Q: The target is a YCII-related domain-containing protein from Actinomycetes, possibly just one domain of it.

Target sequence: MRYMILISTDADAAKQWDEDPTVFDDAHRRLSIELQRTGELVDGNELDPDDATVIGTHRGQVLSMRGPFTEGVEVVGGYYVVDVAAQERAVEIAGMLAETRFSPVEIRRLMH

Starting antibody Fv: VH: QVQLVQSGAEVKKPGASVKVSCKASGYTYTRRGLHWVRQAPGQGLEWMGEIYPQAGTTNYNEKFKSRVTMTRDTSTSTVYMELSSLRSEDTAVYYCARRDAQFSLDLWGQGTTVTVSS VL: DIQMTQSPSSLSASVGDRVTITCRASQGIYNFLAWYQQKPGKAPKLLIYSISKLHTGVPSRFSGSGSGTDFTFTISSLQPEDIATYYCQQDVDYPATFGQGTKLEIK

Computed backbone of the complex, before any changes:
Amino acid sequence: MRYMILISTDADAAKQWDEDPTVFDDAHRRLSIELQRTGELVDGNELDPDDATVIGTHRGQVLSMRGPFTEGVEVVGGYYVVDVAAQERAVEIAGMLAETRFSPVEIRRLMH
Amino acid sequence: QVQLVQSGAEVKKPGASVKVSCKASGYTYTRRGLHWVRQAPGQGLEWMGEIYPQAGTTNYNEKFKSRVTMTRDTSTSTVYMELSSLRSEDTAVYYCARRDAQFSLDLWGQGTTVTVSS
Amino acid sequence: DIQMTQSPSSLSASVGDRVTITCRASQGIYNFLAWYQQKPGKAPKLLIYSISKLHTGVPSRFSGSGSGTDFTFTISSLQPEDIATYYCQQDVDYPATFGQGTKLEIK
Repeated sequence: MRYMILISTDADAAKQWDEDPTVFDDAHRRLSIELQRTGELVDGNELDPDDATVIGTHRGQVLSMRGPFTEGVEVVGGYYVVDVAAQERAVEIAGMLAETRFSPVEIRRLMH
Repeated sequence: QVQLVQSGAEVKKPGASVKVSCKASGYTYTRRGLHWVRQAPGQGLEWMGEIYPQAGTTNYNEKFKSRVTMTRDTSTSTVYMELSSLRSEDTAVYYCARRDAQFSLDLWGQGTTVTVSS
Repeated sequence: DIQMTQSPSSLSASVGDRVTITCRASQGIYNFLAWYQQKPGKAPKLLIYSISKLHTGVPSRFSGSGSGTDFTFTISSLQPEDIATYYCQQDVDYPATFGQGTKLEIK
């Protein structure tokens, strides 16, 4: 089963990064190594928090707007796609990230 | 527009020190590490170490650890690499570079030539 | 330290040729492998990261492959502007290390 792990960021998370950035980089490196050893890593990337465009329709007209779709202050800053035996493994993987201690990490199952 | 701009060429005598600067411009000062890589004339690339500009945290290649110091000035978005007890084999071009989240050096300064001669 | 060994050290090829450069690591490096292009008198430029992913703006004639300790960089159809020295690099563990470089010339 494949899951997307969505990593959010906000001002509080950025402050924690500034106190000890090596903890975050080390956790990402260790996670990448584990997922490659087990064959569970499908994809991962960092997302530009400043470059989002929203396309929608209002009263039959297509609208294009800058900024994230969500109304919250949290912005998706990165993701992993993992191929795992069960959701419990995807939760375990997300728990290995340093970000999980300070900001939301969301897990969604891929339909295909 | 996004760039790393380094200080100018330096000529030094053996036993002296050199301090090279690297200023980030055209982008928000980030949490990503800035790395120093040197290249002797006609030679390959050699990693010297890294600094996280915001936190000031450093990691040095053991080869240089006794002679290298990396510092920063957050008010000017500038990092510095200082190499002491210079020898003729320290003659090289010194690059600063930004490491991305994929552990690759995605943005490079123009390089600073340091010549060590008597 | 992880040793990165490139082959060949230099290479001469014609415009339109397929060019292949190899890189061998002294131990497994997973996908912590990048390829850089350096033109004379210029700083290196990232071409490929994570073995096979093209950096933004890099032409599709450049590609990378490999796994474990053995990696390959390919230019599918050599262009005149590809005259450069090419370096592989690992960053799985400190210190990050580079291959010795492959100098590519056009016949």

A: All structures and outcomes here are computational predictions, not laboratory measurements.

Q: Numbering each chain sequentially, with H: for heavy, L: for light and no prefix for the target, what does H:tyrosine 52 to tryptophan do?

A: This CDR-H2 tyrosine lies against Trp17, Pro21, Thr22 and Asp25, and hydrogen-bonds to Asp25. The replacement is expected to enhance affinity, making this candidate the current lead. Tryptophan keeps only the Pro21, Thr22 and Asp25 packing, but its broader ring may cover that helical surface better. Elsewhere, H:Gln102 gains a hydrogen bond to Asn45 and L:Val92 meets Ile33.

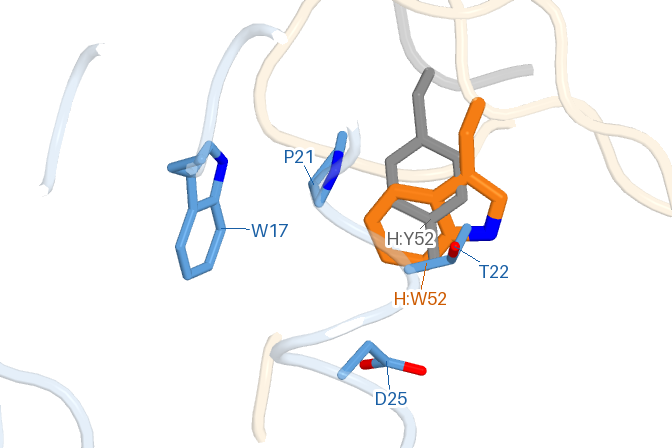
H:tyrosine 52 to tryptophan near Trp17, Pro21, Thr22 and Asp25, with the old side chain gray, the new one orange and target residues blue. Each close-up shows one of several predicted models, with close polar atoms joined by dashes; the text follows the consensus of the predictions, so the two can differ.

Q: What about H:glutamine 54 to lysine, in the same loop?

A: Glutamine rests against Asp18. Predicted binding is essentially unchanged, so the lead stands. Lysine makes the same contact without forming a salt bridge.

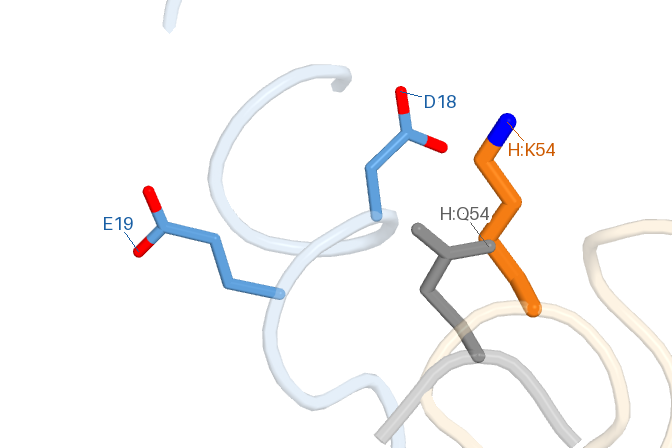
H:glutamine 54 to lysine beside Asp18 and Glu19.

Q: Suppose H:arginine 31 to serine comes with H:phenylalanine 103 to tryptophan.

A: In CDR-H1, the arginine contacts Trp17 and forms a salt bridge with Asp18; in CDR-H3, the phenylalanine leans on Arg29. The pair is predicted to diminish binding and is dropped. Tryptophan adds His28, Ser32 and a hydrogen bond to Asp25, but serine hardly reaches the target. Losing arginine's reach may outweigh those gains, though the effects are not separated.

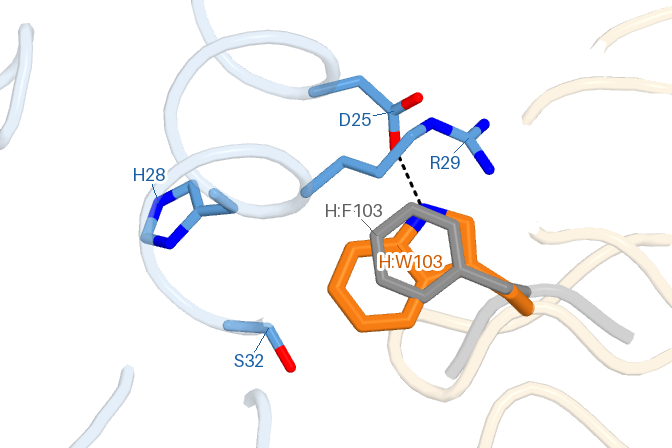
H:phenylalanine 103 to tryptophan among Asp25, His28, Arg29 and Ser32.

Q: How does H:glutamine 102 to histidine fare?

A: This CDR-H3 glutamine hydrogen-bonds to Asn45, on a target strand. Expected affinity holds steady, and the lead stays. Histidine trades the bond for packing against Asn45, apparently an even exchange.

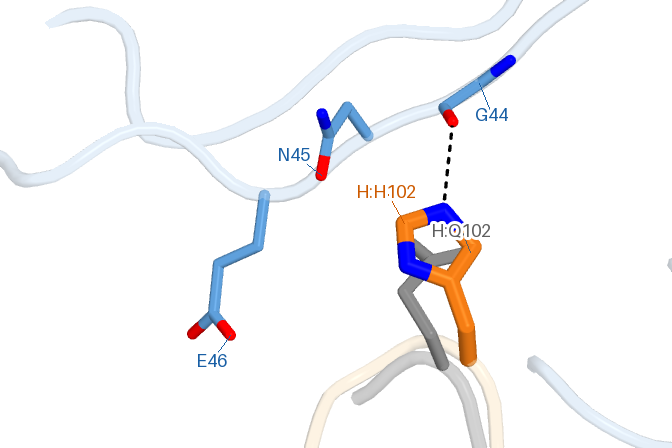
H:glutamine 102 to histidine alongside Gly44, Asn45 and Glu46.

Q: Take H:arginine 32 to phenylalanine, H:phenylalanine 103 to tyrosine, L:phenylalanine 32 to glutamate and L:aspartate 91 to arginine together.

A: H:Arg32 pairs with Glu46. Both phenylalanines contact Arg29, with L:Phe32 also covering Ile33, while L:Asp91 in CDR-L3 holds Arg29 through a salt bridge and a backbone hydrogen bond. This candidate is expected to reduce affinity sharply and is discarded. No reliable binding arrangement emerges, so any explanation is tentative, but it could put like charges together at Arg29 and an acid against nonpolar Ile33.

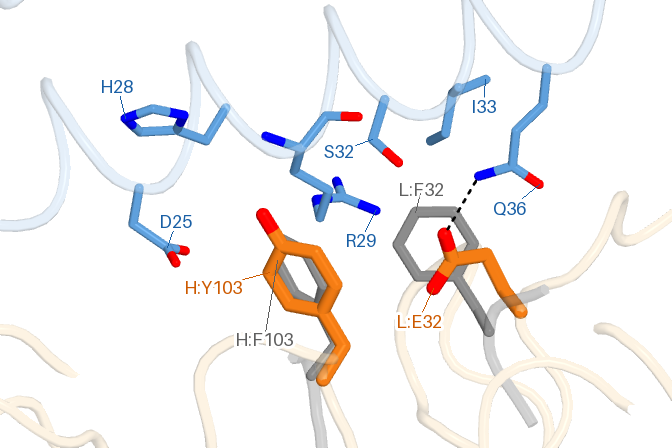
L:phenylalanine 32 to glutamate and H:phenylalanine 103 to tyrosine near Asp25, Arg29, Ile33 and Gln36.

Q: And L:phenylalanine 32 to valine with L:aspartate 91 to tryptophan?

A: Both original residues meet Arg29, and the CDR-L1 phenylalanine also touches Ile33. The combination is predicted to diminish binding greatly and is not kept. The complex cannot be modelled with confidence; perhaps valine covers too little of the helix, or tryptophan crowds it.

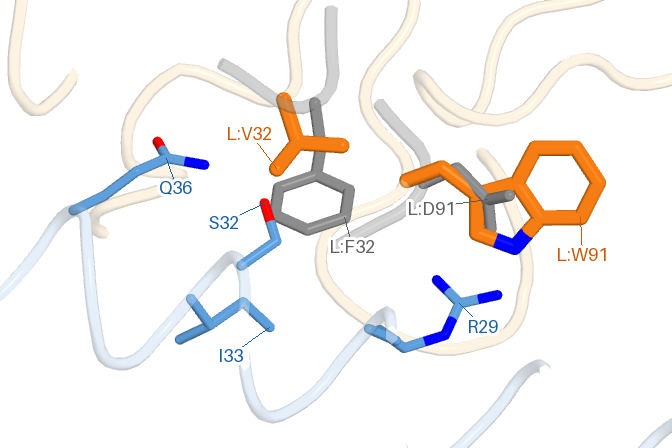
L:phenylalanine 32 to valine and L:aspartate 91 to tryptophan near Arg29, Ser32, Ile33 and Gln36.

Q: What if H:glutamine 102 to histidine accompanies L:aspartate 91 to serine?

A: The glutamine bonds to Asn45, and the aspartate has its salt bridge and backbone bond to Arg29. Together the replacements are predicted to boost binding, and both enter the current lead. Histidine again lies against Asn45, while serine retains only the backbone bond. Since histidine alone was neutral, serine probably matters, alone or in combination. The contacts do not explain why giving up a salt bridge helps, though a small neutral group may be easier to bury.

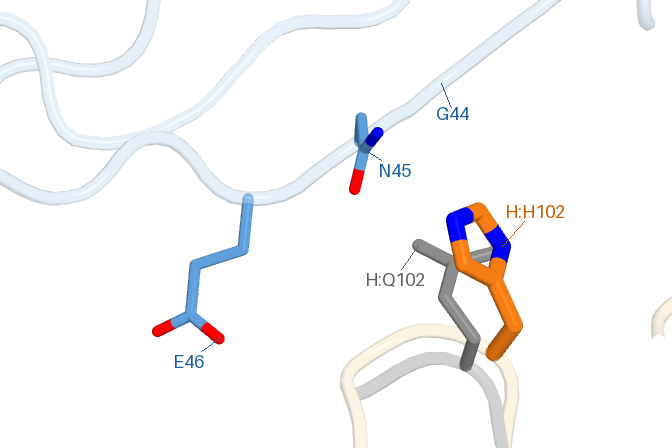
H:glutamine 102 to histidine next to Gly44, Asn45 and Glu46.

Q: Consider H:arginine 32 to phenylalanine, H:threonine 57 to valine, L:tyrosine 30 to asparagine and L:tyrosine 94 to arginine.

A: H:Arg32 now only grazes Glu46, and H:Thr57 contacts Thr22. L:Tyr30 spans Ile33, Gln36 and Arg37, while L:Tyr94 brushes Asp25 and Arg29. The set is expected to reduce affinity substantially, so the lead remains. Valine adds Asp20, but phenylalanine finds no stable partner, asparagine loses Arg37, and L:Arg94 sits near Arg29. Repulsion and lost aromatic coverage are both plausible causes.

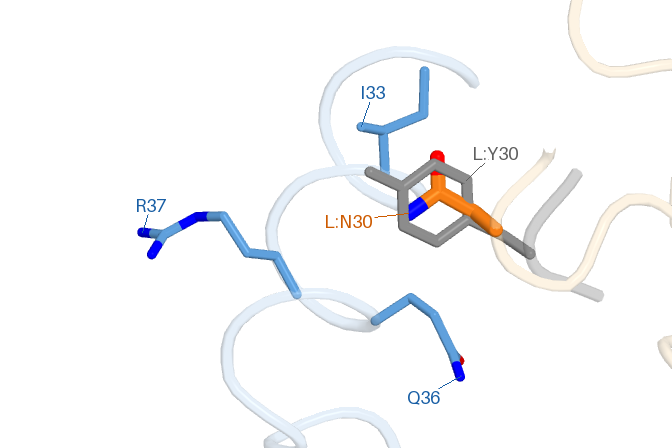
L:tyrosine 30 to asparagine facing Ile33, Gln36 and Arg37.

Q: What comes of H:arginine 31 to phenylalanine, H:glutamine 54 to lysine, H:histidine 102 to alanine and L:tyrosine 30 to isoleucine?

A: In order, the originals pair with Glu46, contact Asp18, rest on Asn45, and cover Ile33, Gln36 and Arg37. They give way to a candidate predicted to diminish binding severely, which is set aside. Its placement on the target is too uncertain to read contacts. Lysine was harmless earlier, so suspicion falls on the other replacements, which remove a charge and two rings.

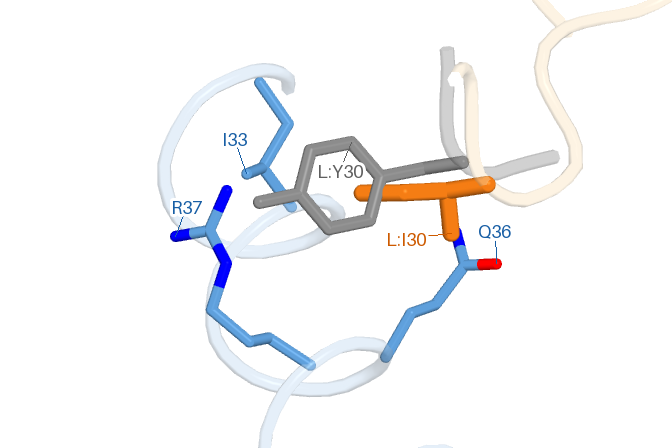
L:tyrosine 30 to isoleucine near Ile33, Gln36 and Arg37.

Q: What does H:arginine 32 to histidine do alone?

A: The arginine makes only marginal contact with Glu46. No real change in affinity is expected, and the lead is retained. Histidine has no consistent target contact, suggesting there was little to lose.

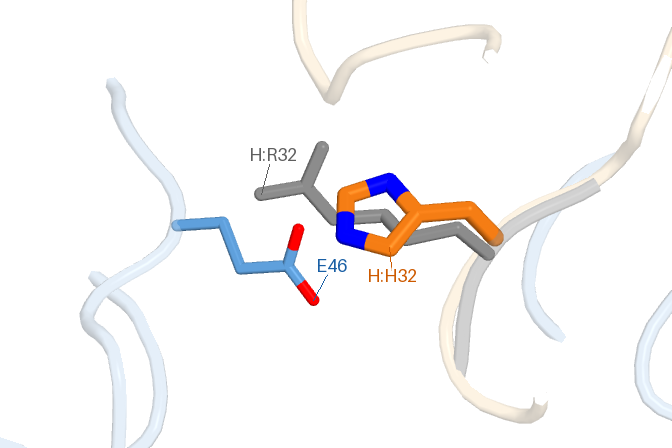
H:arginine 32 to histidine near Glu46.

Q: Now combine that replacement with H:glycine 33 to proline, H:glutamine 54 to lysine and L:lysine 53 to arginine.

A: Beforehand, H:Arg32 skims Glu46, H:Gly33 has no lasting contact, H:Gln54 touches Asp18, and L:Lys53 in CDR-L2 forms a salt bridge with Asp43. The combination is expected to enhance affinity and becomes the current lead. Histidine now hydrogen-bonds to Glu46, H:Lys54 adds a salt bridge with Asp18, and L:Arg53 keeps the one with Asp43. Proline stays off the target but might stiffen CDR-H1. The histidine and lysine were each neutral alone, so the gain may be cooperative; no single replacement can be credited.

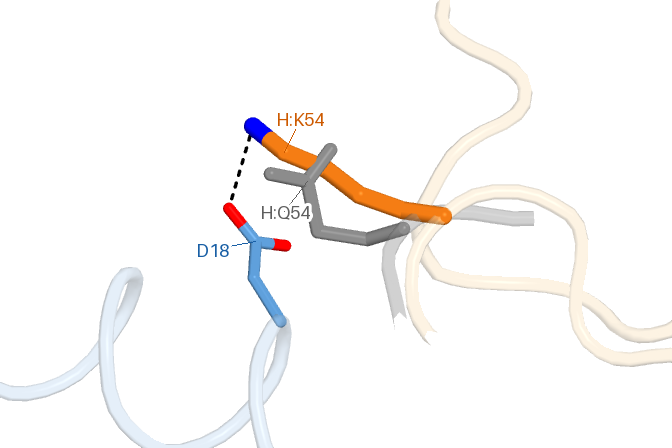
H:glutamine 54 to lysine beside Asp18.

Q: How about H:arginine 31 to valine?

A: In this lead, the arginine lies against Trp17. Valine is predicted to diminish binding and is not adopted. It scarcely reaches Trp17 or Glu46. As with serine, the side chain seems too short, and it offers no positive charge to an acidic neighborhood.

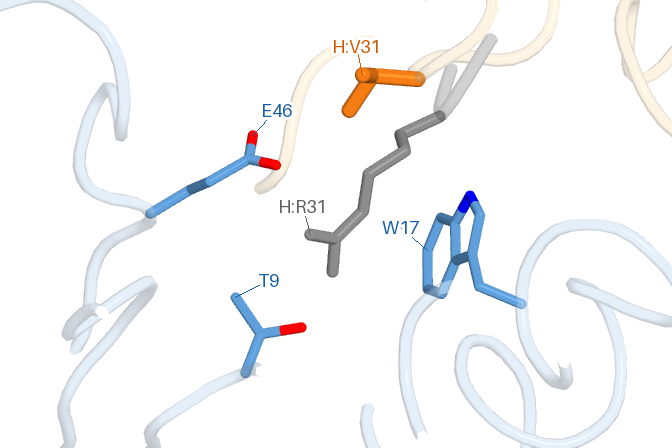
H:arginine 31 to valine near Thr9, Trp17 and Glu46.

Q: What follows from H:tryptophan 52 to tyrosine, H:threonine 57 to isoleucine, L:arginine 53 to lysine and L:serine 91 to alanine?

A: Tryptophan covers Pro21, Thr22 and Asp25, threonine brushes Thr22, arginine pairs with Asp43, and serine has its backbone bond to Arg29. These replacements are expected to reduce affinity, leaving the lead in place. Tyrosine regains Trp17 and the Asp25 hydrogen bond, and isoleucine settles against Thr22, but the Asp43 and Arg29 links fade. Undoing the favorable tryptophan probably contributes.

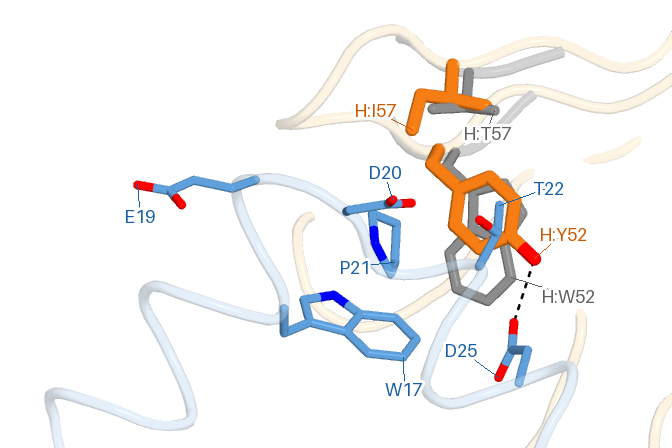
H:tryptophan 52 to tyrosine and H:threonine 57 to isoleucine near Trp17, Pro21, Thr22 and Asp25.

Q: And H:phenylalanine 103 to leucine plus L:asparagine 31 to leucine?

A: The phenylalanine contacts Arg29; the CDR-L1 asparagine nestles against Gln36 with side-chain and backbone hydrogen bonds. The two leucines are predicted to diminish binding, and neither is kept. H:Leu103 still meets Arg29, while L:Leu31 adds Ser32 but loses the side-chain bond to Gln36. That missing bond, or the loss of a flat ring against arginine, could be responsible.

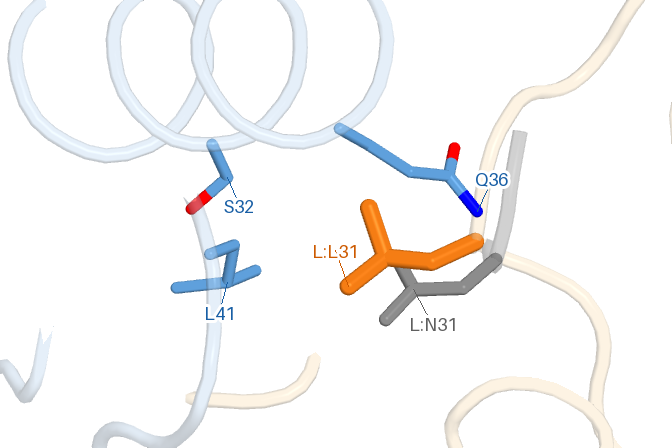
L:asparagine 31 to leucine near Ser32, Gln36 and Leu41.

Q: What about H:tryptophan 52 to asparagine with L:asparagine 31 to glutamate?

A: The originals cover Pro21, Thr22 and Asp25 and bond to Gln36, respectively. This candidate is expected to reduce affinity and is passed over. The antibody shifts on the target, with H:Asn52 hydrogen-bonding to Thr22 and L:Glu31 to Ser32 and Gln36. These bonds apparently cannot make up for the broad ring and the contacts that H:His32, H:Lys54 and H:Ala55 lose.

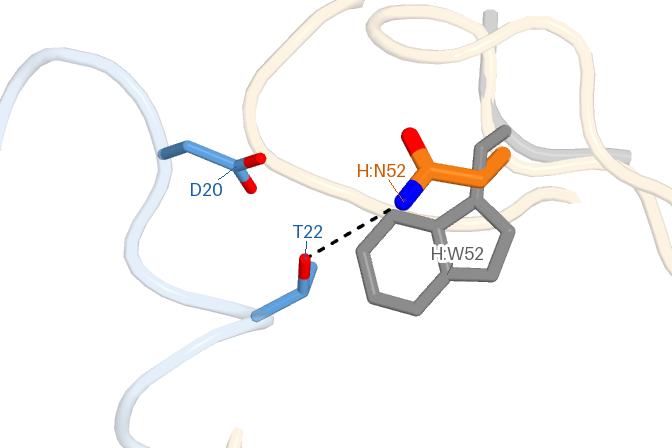
H:tryptophan 52 to asparagine near Asp20 and Thr22, with the old binder laid onto the new pose.

Q: Take H:tryptophan 52 to tyrosine, H:lysine 54 to glutamate, H:arginine 99 to serine and H:aspartate 100 to asparagine.

A: Tryptophan sits on its helical patch, and lysine pairs with Asp18. In CDR-H3, arginine forms a salt bridge with Asp25 despite nearby Arg29, while aspartate has no steady partner. The set is predicted to diminish binding markedly and goes no further. Tyrosine bonds to Asp25, but glutamate confronts Asp18 with a like charge, and neither serine nor asparagine engages the target. Losing both salt bridges while adding repulsion is a likely cause.

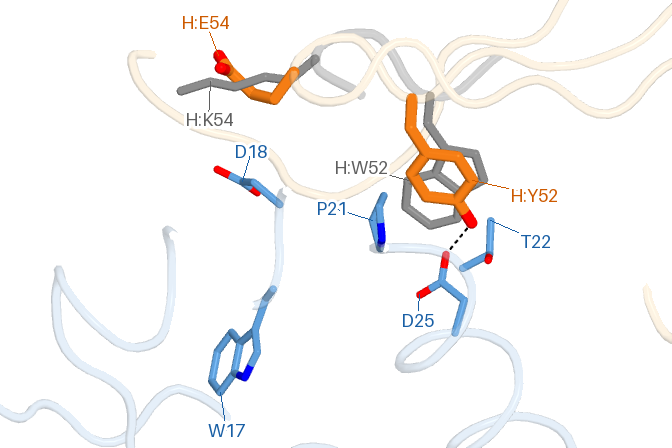
H:tryptophan 52 to tyrosine and H:lysine 54 to glutamate near Trp17, Asp18, Pro21, Thr22 and Asp25.

Q: What does L:arginine 53 to lysine do by itself?

A: The arginine forms a salt bridge with Asp43. Predicted binding stays about level, and the lead keeps arginine. Lysine only grazes Asp43, so this bridge seems dispensable, or is offset by new contacts of H:Thr28 with Asp50 and H:Trp52 with Trp17.

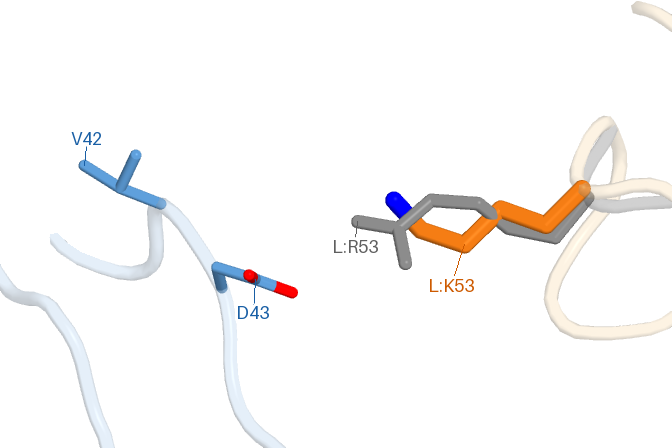
L:arginine 53 to lysine beside Val42 and Asp43.

Q: And H:threonine 30 to histidine with H:lysine 54 to asparagine?

A: The CDR-H1 threonine brushes Asp18, while lysine lies against it in a salt bridge. Affinity is expected to remain much the same, so the lead is unchanged. Histidine makes no stable contact, and asparagine hydrogen-bonds to Asp18, suggesting that a neutral donor suffices there.

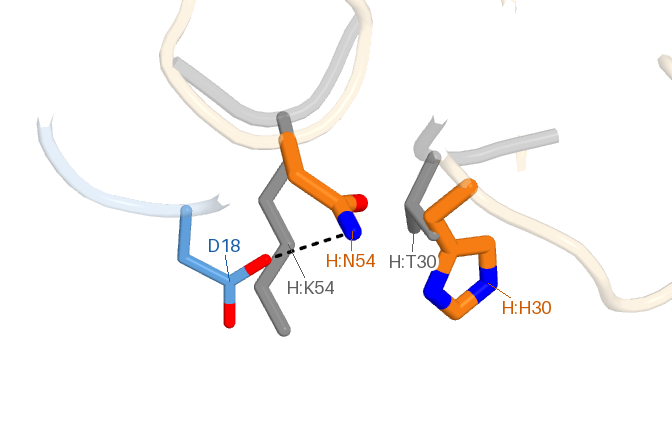
H:lysine 54 to asparagine and H:threonine 30 to histidine near Asp18.

Q: Which design is best overall?

A: It carries H:His32, H:Pro33, H:Trp52, H:Lys54, H:His102, L:Arg53 and L:Ser91. It is expected to enhance affinity greatly over the start, and its interface is modelled with confidence.

Final sequence: VH: QVQLVQSGAEVKKPGASVKVSCKASGYTYTRHPLHWVRQAPGQGLEWMGEIWPKAGTTNYNEKFKSRVTMTRDTSTSTVYMELSSLRSEDTAVYYCARRDAHFSLDLWGQGTTVTVSS VL: DIQMTQSPSSLSASVGDRVTITCRASQGIYNFLAWYQQKPGKAPKLLIYSISRLHTGVPSRFSGSGSGTDFTFTISSLQPEDIATYYCQQSVDYPATFGQGTKLEIK

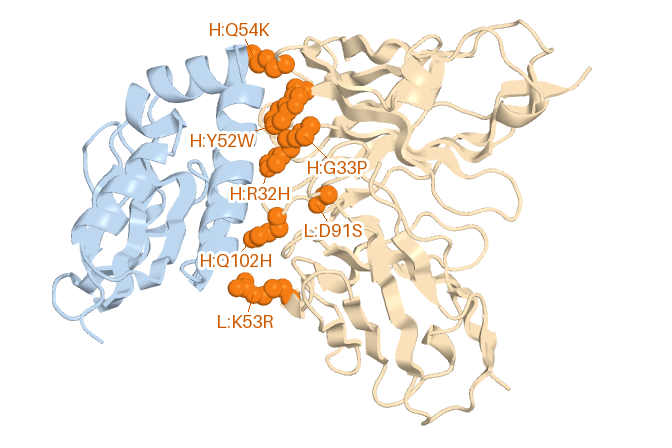
The whole final complex, with the target pale blue, the binder pale orange and side chains that differ from the start as orange spheres.

Q: What does this target want from a binder?

A: The predictions favor aromatic coverage of its helical surface, with polar partners for its acidic residues. The clearest preferences are H:Trp52 over Pro21, Thr22 and Asp25, and long, positive H:Arg31 near Trp17. Small, neutral L:Ser91 is favored beside Arg29, at least together with H:His102 at Asn45.

Combined replacements suggest, less directly, keeping the rings of H:Phe103, L:Phe32 and L:Tyr30 along Arg29, Ile33 and Arg37, the amide of L:Asn31 at Gln36, and the charge of H:Arg99 at Asp25. H:His32, supplying a hydrogen bond to Glu46, is favored in a set that includes H:Pro33. There is more freedom at H:54, where lysine, glutamine or asparagine can serve, and at L:53, which accepts arginine or lysine.

The predictions argue against shortening H:31, shrinking the interface rings, placing an acid beside Asp18, and adding positive charge near Arg29 or bulk at L:91.